# Tuning a minibinder against 3-oxoacyl-ACP reductase

An arginine on one of the target's loops shows how versatile a single residue can be: it hydrogen-bonds to the starting binder's backbone and to an asparagine, while lying against a phenylalanine ring. It belongs to 3-oxoacyl-[acyl-carrier-protein] reductase, an enzyme of fatty acid synthesis, here from a bacterium of the FCB group.

The target sequence is: MYNPFSLSGKKIIITGASSGIGRQCAIDCSKMGATVILVARNEKRLKETQKEMQQSERHSYYSIDLGQPDRIKELVETIVVTHGKLDGFIHAAGIEKTLPVKLLSIDDYETLFRVNTLSAFEFIRCFSNKKFFNDNGHIVLLSSITSIIGRGGVAAYAASKGAMVSAVRSMALELARKGICINCVSPGTILTPMMQDFLSTLSEEDYKKRIDGFPLGLGEVTDVSQLCLFLLSNASRWITGQNIVIDGGYTSR

The starting design, a helical minibinder of 67 residues, is: RPLTFKELKELFNKNVPGSELMREIFELFADNLEFFQDFDMALEVFAEIIEEYASMSPEEREEFDNM

Backbone model:
């Protein structure tokens, strides 16, 4: 059957693959025929993700602290020895911190940037070398709608996510010479069991205010992972340098 | 097992009964929680903020509370 979204034969690194959007991306990529290299800190949860994937023995995982981006080149070299050149990358790893501006230290900014931003940039630097990454490959970075809307208390988080949105416009122009596409995805609120638990603690009035902000209601992890699949596939070969917002209409008002 | 929001609120109330600044921080956290992508991590990070405040000396807390 013709499938323009097929990832058959593609080799894809996914960071943040032990939970949330990254985990769902790994599962969905495996269903589309990809070989997936899972990267996160928690080895036990990485093994759990791998067991849920189609053809689980085809995939591999690596436990690493992305707060140490200087370790990433060695990791990429190790992966390429085992799997050959890569075809795709999803950066779904991230950490969050809420503090008012008067309490955000330089160390707070650096900690968030190392995991959310600089680790992705180091992977991409490796992928600019053709001995690690194939021509016509696809790169997807998970940003957030907080990169384009204002909210108090999230300046460091929003800055780390917004830096990727800004950088991909420049990186896309350079990588286009090799046919490589690079894009950000900016999700809104995803309804997970833990989000549902939190929402249940709210008054009816507060709950309604939060839900009413989303014309299509809250999202599911598969809403985001399916967009990431499309952006990894050949069907998206003419999309690059973009920040694609997927938020049920939240930011359109 | 992962911390729940109810457990975090109990930890806050136990350890931070008299800080207006910490209450402001908790309210900002709760207002933004739905926009974060890793809820377990977000709750754990905030628990660390609570524990850091609780470990302060009385002199350190006074300085913090007056910022």
């Amino acid at each position: 059957m013709y499938n323009p979204f097929s990832l058959s034969g593609k080799k894809i690194i996914i960071t943040g693959a032990s939970s949330g959007i990254g985990r769902q991306c790994a599962i969905d990529c495996s269903k589309m025929g990809a070989t997936v290299i899972l990267v996160a800190r928690n080895e036990k949860r990485l093994k759990e993700t791998q067991k849920e994937m189609q053809q689980s023995e085809r995939h591999s995982y690596y436990s690493i602290d992305l707060g140490q981006p200087d370790r990433i080149k060695e990791l990429v070299e190790t992966i390429v020895v085992t799997h050959g050149k890569l075809d795709g990358f999803i950066h779904a790893a991230g950490i969050e911190k809420t503090l008012p501006v008067k309490l955000l230290s330089i160390d707070d900014y650096e900690t968030l940037f190392r995991v959310n931003t600089l680790s992705a940039f180091e992977f991409i630097r490796c992928f600019s070398n053709k001995k690690f990454f194939n021509d016509n490959g696809h790169i997807v970075l998970l940003s957030s709608i907080t990169s384009i809307i204002g909210r108090g208390g999230v300046a460091a988080y929003a800055a780390s996510k917004g830096a990727m949105v800004s950088a991909v416009r420049s990186m896309a122009l350079e990588l286009a010479r090799k046919g490589i596409c690079i894009n950000c995805v900016s999700p809104g609120t995803i309804l997970t069991p833990m989000m549902q638990d939190f929402l249940s603690t709210l008054s009816e009035e507060d709950y309604k205010k939060r839900i009413d902000g989303f014309p299509l209601g809250l999202g599911e992890v598969t809403d985001v992972s399916q967009l990431c699949l499309f952006l990894l596939s050949n069907a998206s070969r003419w999309i690059t340098g973009q920040n694609i917002v997927i938020d049920g209409g939240y930011t359109s008002r | 097992r992962p911390l729940t929001f109810k457990e975090l609120k109990e930890l806050f109330n136990k350890n931070v009964p008299g800080s207006e600044l910490m209450r402001e921080i908790f309210e900002l956290f709760a207002d933004n929680l739905e926009f974060f992508q890793d809820f377990d991590m977000a709750l754990e990070v905030f628990a660390e903020i609570i524990e850091e405040y609780a470990s302060m000396s009385p002199e350190e807390r006074e300085e913090f509370d007056n910022m």

That arginine is the target's R151, and it meets the binder's second helix. Every structure and binding verdict here comes from computation, not from experiment.

## Trial 1: L28->D and E34->H

Both positions lie on binder helix 2. L28 rests on target G152. E34 lies along target T189, M195 and R210, with a backbone hydrogen bond to T189 and a salt bridge to R210.

This variant is predicted to bind less strongly, so the starting design stays. D28 only grazes target T98 and G153, while H34 trades the salt bridge for another hydrogen bond to T189. Replacing a packed leucine with a charge may be costly, though the two effects cannot be separated.

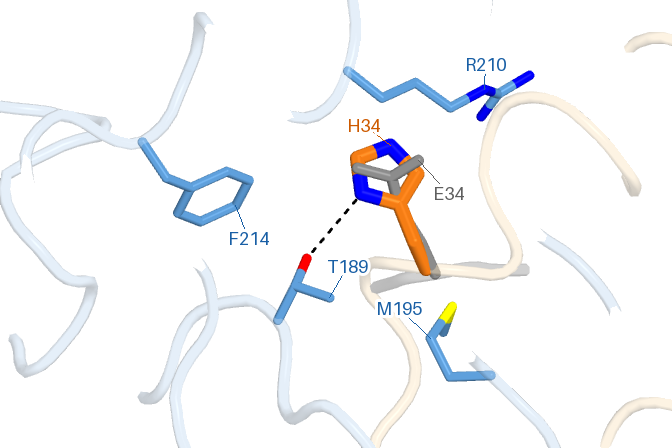
Binder E34->H, with the old side chain in gray, the new one in orange, and target T189, M195, R210 and F214 in blue. In every panel, a dashed line is a polar contact in that particular model; the description keeps to bonds found in a majority of the models.

## Trial 2: E34->M and D40->E

Binder E34, the partner of target R210, now becomes a methionine. D40, on helix 3 against target M194, grows by one carbon.

With these mutations, the binder's affinity is expected to rise, and both are carried forward. M34 gives up the salt bridge but keeps the packing and the backbone hydrogen bond. E40 still touches M194 and adds a salt bridge to target R45. Plausibly the longer acid supplies the needed reach, while methionine suits the nonpolar parts of its neighbors.

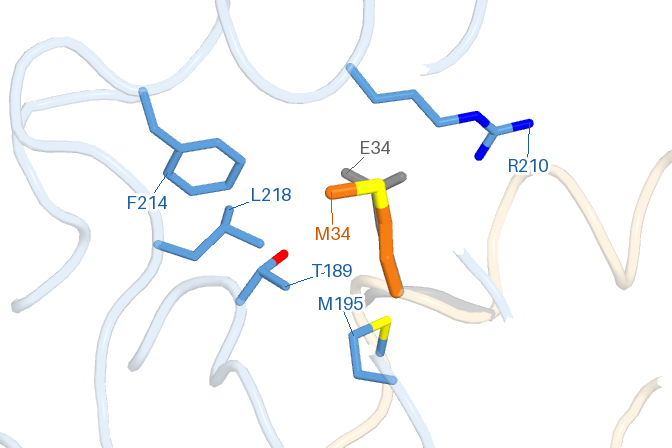
Binder E34->M among target T189, M195, R210, F214 and L218.

## Trial 3: K6->R and M67->L

K6, on binder helix 1, has no lasting contact with the target. The binder's last residue, M67, leans on target L103 and hydrogen-bonds through its backbone to K102.

In the model, this binder matches the best design so far, which stays in place. R6 forms a salt bridge with target D197, hydrogen-bonds to S200 and touches T201. However, L67 hardly reaches its old partners, and binder I49 loses target L99. The gains and losses may cancel.

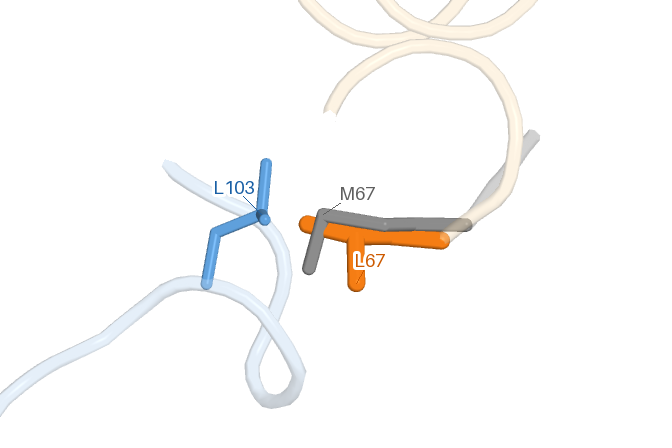
Binder M67->L beside target L103.

## Trial 4: L21->Q and Q37->L

Binder L21, on helix 2, sits against target L103. Q37, in the loop after that helix, hydrogen-bonds to target K161 and the backbone of S143, and through its own backbone to E96.

According to the structural model, the pair decreases binding, and it is dropped. Q21 keeps L103 and adds a hydrogen bond to target K102. L37 touches target I21 and P187 but retains only the backbone bond. Leucine cannot replace glutamine's side-chain hydrogen bonds, which seems the likelier cost.

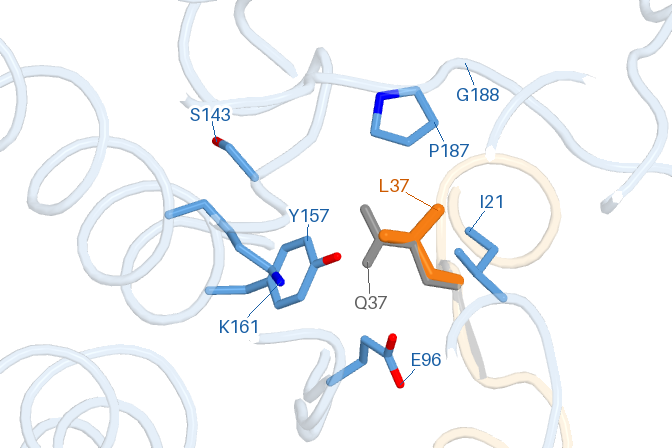
Binder Q37->L with target I21, E96, S143, K161 and P187.

## Trial 5: L21->V and F36->R

Binder L21, next to target L103, is shortened. F36, in the loop between helices 2 and 3, nestles against target E96, V154 and Y157.

The variant is predicted to bind far less strongly and is set aside. R36 gains a salt bridge to E96 and a hydrogen bond to target T98, but leaves V154 and Y157. V21 scarcely reaches L103, and binder F29 loses T98. The new polar bonds apparently fail to make up for disturbed packing, or for confining a large charged group.

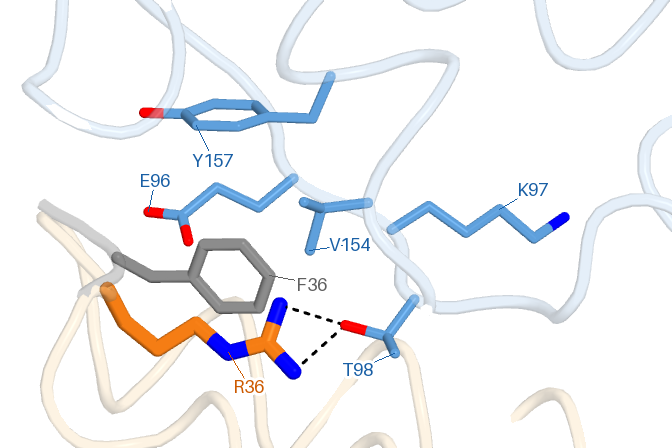
Binder F36->R with target E96, K97, T98, V154 and Y157.

## Trial 6: F35->L and E40->L

F35, at the end of binder helix 2, fits against target I145, R151 and Y250. Binder E40 pairs with target R45 and touches M194.

Should the binder carry both leucines, its computed affinity falls sharply, so neither is kept. L35 touches I145, T146 and R151 but misses Y250, and L40 cannot form the salt bridge. Hydrogen bonds from binder N32 to target R151 and from binder Q37 to target S143 also vanish. Losing both ring and charge may unsettle this whole stretch.

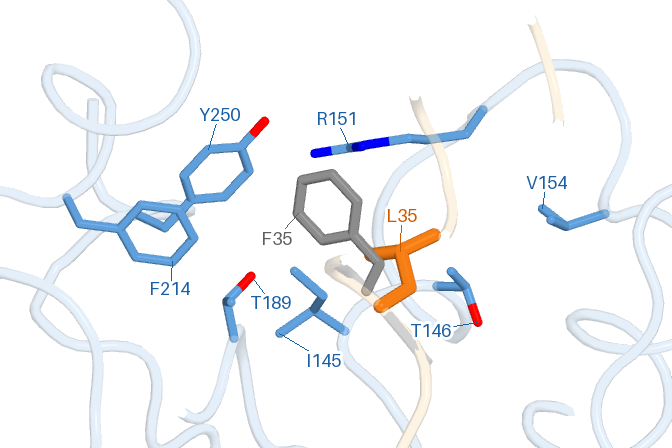
Binder F35->L with target I145, T146, R151 and Y250.

## Trial 7: F5->N and I25->L

F5, on binder helix 1, meets the ring of target F198. I25, on helix 2, covers a nonpolar patch formed by target L99, P100 and L103.

This binder is predicted to underperform the best design so far by a wide margin and is discarded. It cannot be placed reliably on the target, so there are no new contacts to explain the result. Swapping an aromatic ring for a small polar group is the more drastic change, but either mutation could be responsible.

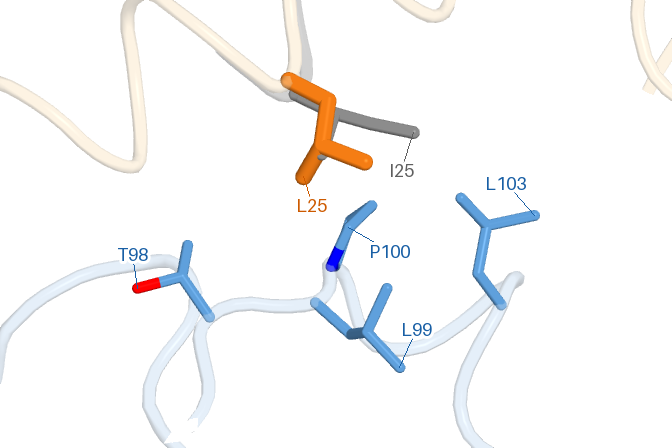
Binder I25->L with target T98, L99, P100 and L103.

## Trial 8: N32->D and L43->A

N32, on binder helix 2, hydrogen-bonds to target R151 and the backbone of G152, and touches V154. L43, on helix 3, just brushes target M194.

The model has these mutations decreasing binding, and they are left behind. D32 forms a salt bridge with R151 and a hydrogen bond to target T98, but loses the G152 bond. A43 remains marginal. Asparagine's side chain can donate a hydrogen bond to a backbone carbonyl and aspartate's cannot, which may matter more than the new charge pair.

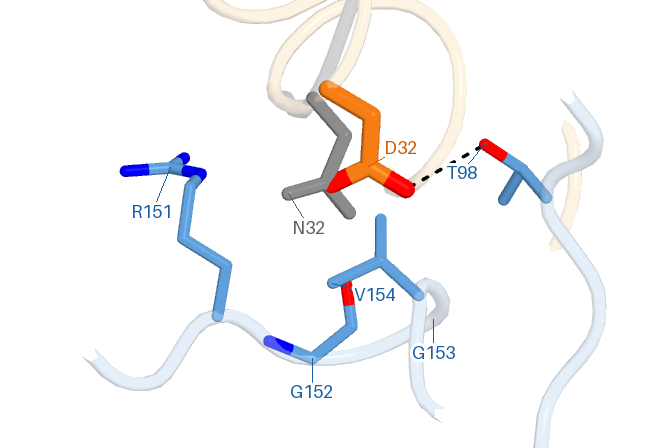
Binder N32->D with target T98, R151, G152, G153 and V154.

## Trial 9: D31->T and F36->I

D31, on binder helix 2, makes a salt bridge with target R210 and a backbone hydrogen bond to R151. Binder F36 contacts target E96, V154 and Y157.

The variant is expected to bind less strongly and is not adopted. T31 keeps only the backbone bond, and I36 no longer reaches V154. The missing salt bridge is a plausible cause, and a branched side chain might also sit awkwardly in the loop.

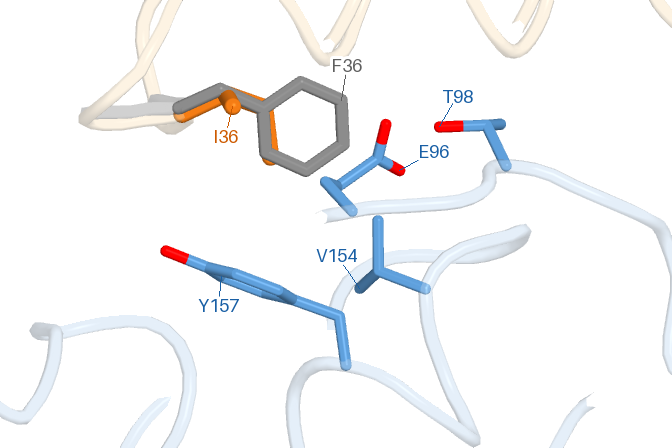
Binder F36->I with target E96, T98, V154 and Y157.

## Trial 10: F5->W and F35->L

Binder F5, against target F198, gets a larger ring. Binder F35, against target I145, R151 and Y250, again becomes leucine.

With this pair, predicted affinity falls, and the best design so far stands. W5 keeps F198 and adds packing and a hydrogen bond with target T201, while L35 once more misses Y250. That repeated loss suggests position 35 needs its ring, although F35->L has not been tested alone.

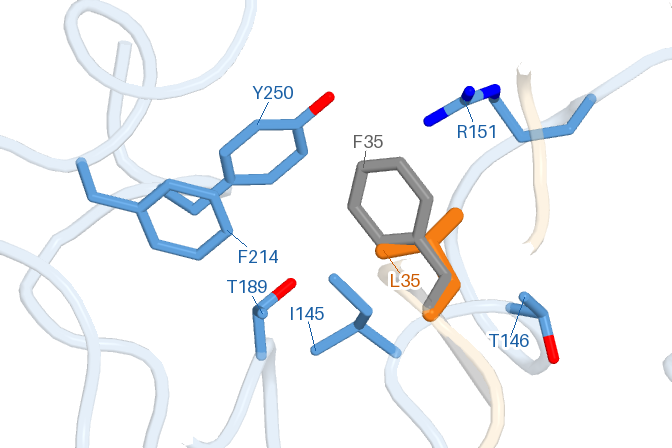
Binder F35->L among target I145, T146, R151, F214 and Y250.

## Trial 11: F36->A and F39->L

Binder F36 lies against target E96, V154 and Y157. F39, early in helix 3, rests on target M194, M195 and F198.

The modelled binder outbinds the best design so far, and both mutations are carried forward. A36 only skims E96 and M195, L39 keeps both methionines, and binder F5 picks up target T201. The contacts alone do not explain the gain. Smaller side chains may relieve crowding around the loop, in a way that arginine or isoleucine at position 36 would not.

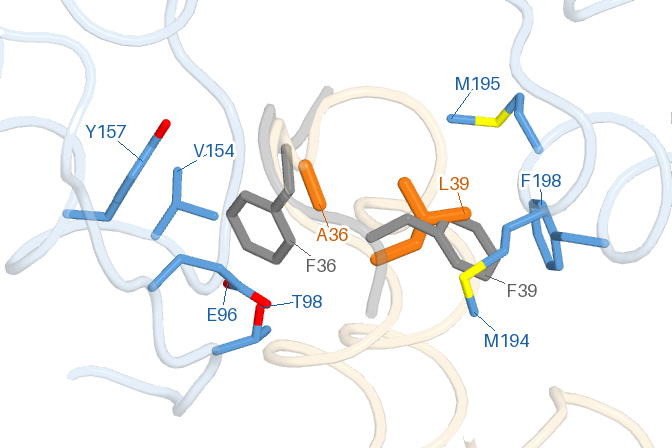
Binder F36->A and F39->L with target E96, V154, Y157, M194, M195 and F198.

## Trial 12: L33->I and E40->M

L33, on binder helix 2, touches target F198. Binder E40 bridges to target R45 while lying on M194.

According to the model, these mutations decrease binding, so they are dropped. I33 keeps F198, and M40 lies against R45 and M194 with no charge to offer. The salt bridge from binder D31 to target R210 also disappears. Extra packing by binder M34 seems unable to offset the lost charge pairs.

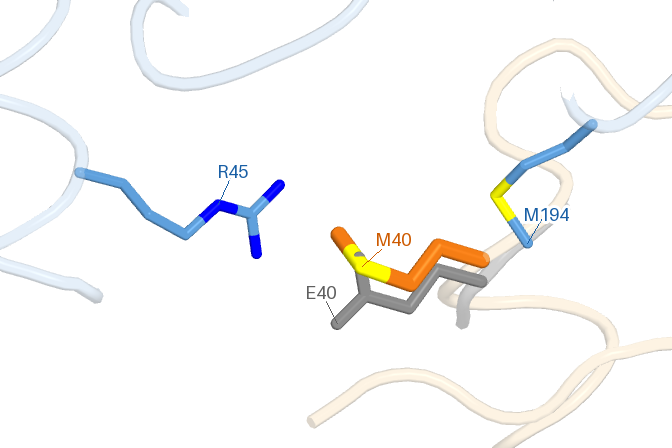
Binder E40->M with target R45 and M194.

## Trial 13: L3->I and A30->V

L3, in the binder's opening loop, has only a glancing contact with target M194. A30, on helix 2, hydrogen-bonds through its backbone to target R210.

The variant is predicted to bind about as strongly, and the design is left unchanged. I3 stays peripheral, while V30 keeps the bond and reaches target F198. A backbone bond needs no particular side chain, which may explain the tolerance.

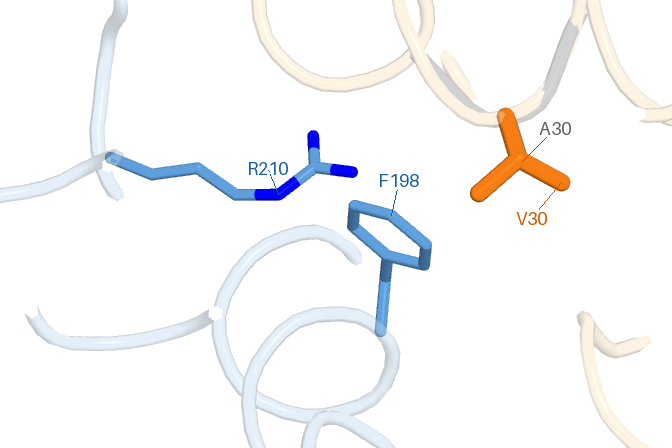
Binder A30->V with target F198 and R210.

## Trial 14: A30->V and M41->I

Binder A30, bonded to target R210, is mutated again, now alongside M41, which sits on helix 3 against target I95.

Should the binder carry both, its computed affinity holds steady, and neither is adopted. V30 again reaches target F198, I41 keeps I95, and binder D38 gains a hydrogen bond to target S19. One nonpolar residue seems to stand in for another, with the added contacts worth little.

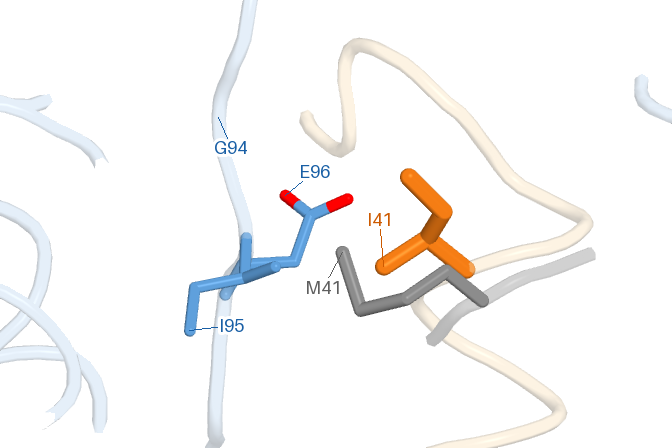
Binder M41->I with target G94, I95 and E96.

## Trial 15: I25->V and V45->S

Binder I25 spans target L99, P100 and L103. Binder V45, on helix 3, leans on target K97.

This binder is predicted to match the best design so far, which is retained. V25 holds only P100, S45 has faint contact with target E96 and K97, and binder F29 loses target T98. The contacts do not explain why thinner packing has no clear cost.

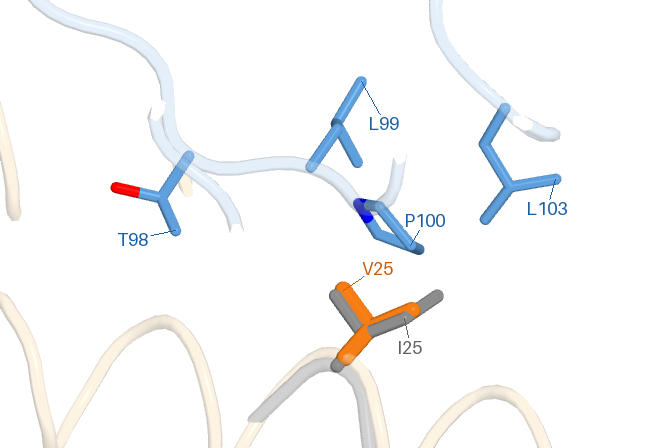
Binder I25->V with target T98, L99, P100 and L103.

## Trial 16: F29->N and M41->I

F29, on binder helix 2, lays its ring on target T98, and binder M41 touches target I95.

In the structural model, the pair decreases binding and is not kept. N29 still touches T98 and hydrogen-bonds to its backbone, while I41 keeps I95. Since M41->I was part of a neutral pair in trial 14, suspicion falls on F29->N. The new hydrogen bond may not repay the cost of taking an amide out of water.

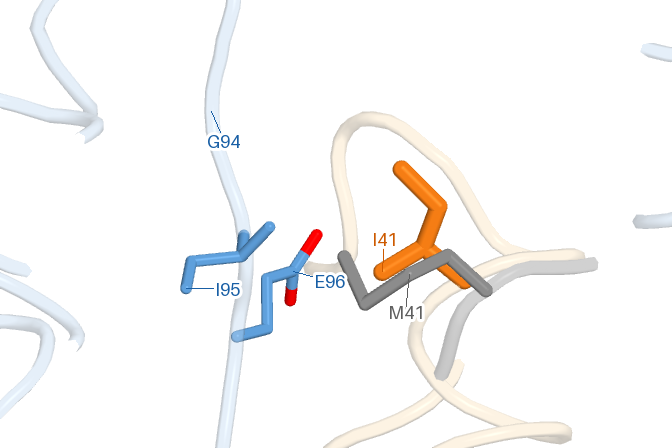
Binder M41->I beside target G94, I95 and E96.

## Trial 17: K6->R and F29->N

Binder K6, which has no stable target partner, changes together with F29, the ring on target T98.

The variant is predicted to bind less strongly and is set aside. R6 again engages target D197, S200 and T201, and N29 again bonds to the backbone of T98. K6->R was part of a neutral pair in trial 3, so asparagine at position 29 is once more the likely cause.

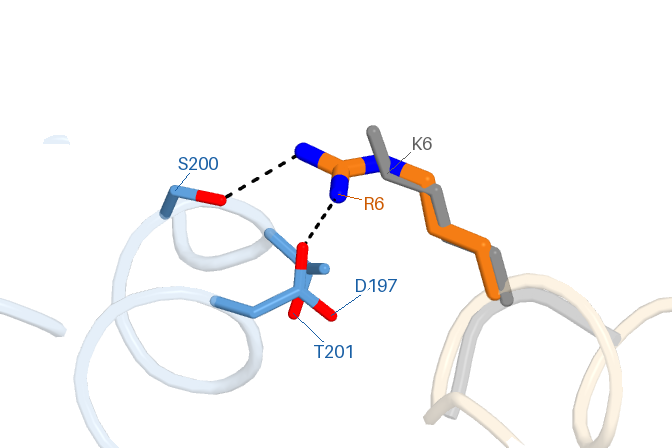
Binder K6->R with target D197, S200 and T201.

## The final design

The overall best is the design from trial 11, carrying E34->M, F36->A, F39->L and D40->E. It is predicted to bind far better than the start, with a confidently modelled interface.

Its sequence is: RPLTFKELKELFNKNVPGSELMREIFELFADNLMFAQDLEMALEVFAEIIEEYASMSPEEREEFDNM

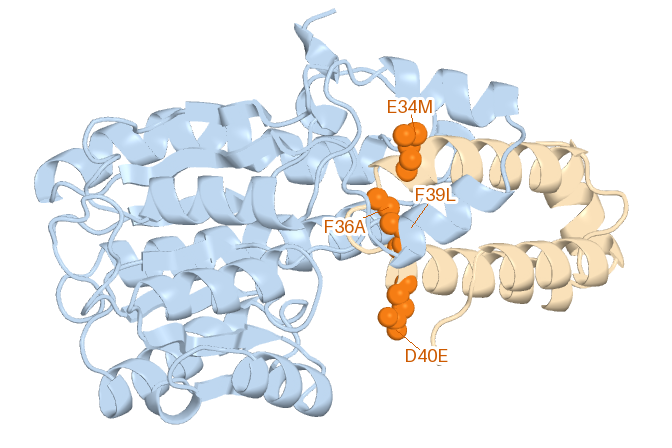
The final complex, with the target in pale blue, the binder in pale orange, and the side chains that differ from the start as orange spheres.

## What this target wants from a binder

The predictions favor an interface carried by binder helix 2, the following loop and the start of helix 3, though paired mutations make each preference an inference. They favor aromatic rings at binder position 29, on target T98, and at 35, against target I145, R151 and Y250. Nonpolar side chains at binder positions 5, 33, 34 and 39 suit the patch around target M194, M195 and F198. Alanine at 36 together with leucine at 39 is preferred to two phenylalanines.

Among polar contacts, the predictions favor amides at binder positions 32 and 37, which bond to the target backbone at G152 and S143. They also favor acids at binder positions 31 and 40, facing target R210 and R45. Binder positions 3, 30, 41 and 45 appear to tolerate modest changes.

The changes to avoid are removing those acids or amides, giving up the rings at binder positions 5, 29 or 35, and placing aspartate at 28 or arginine or isoleucine at 36. An added hydrogen bond or salt bridge is no guarantee of better predicted binding, especially when it displaces an existing contact.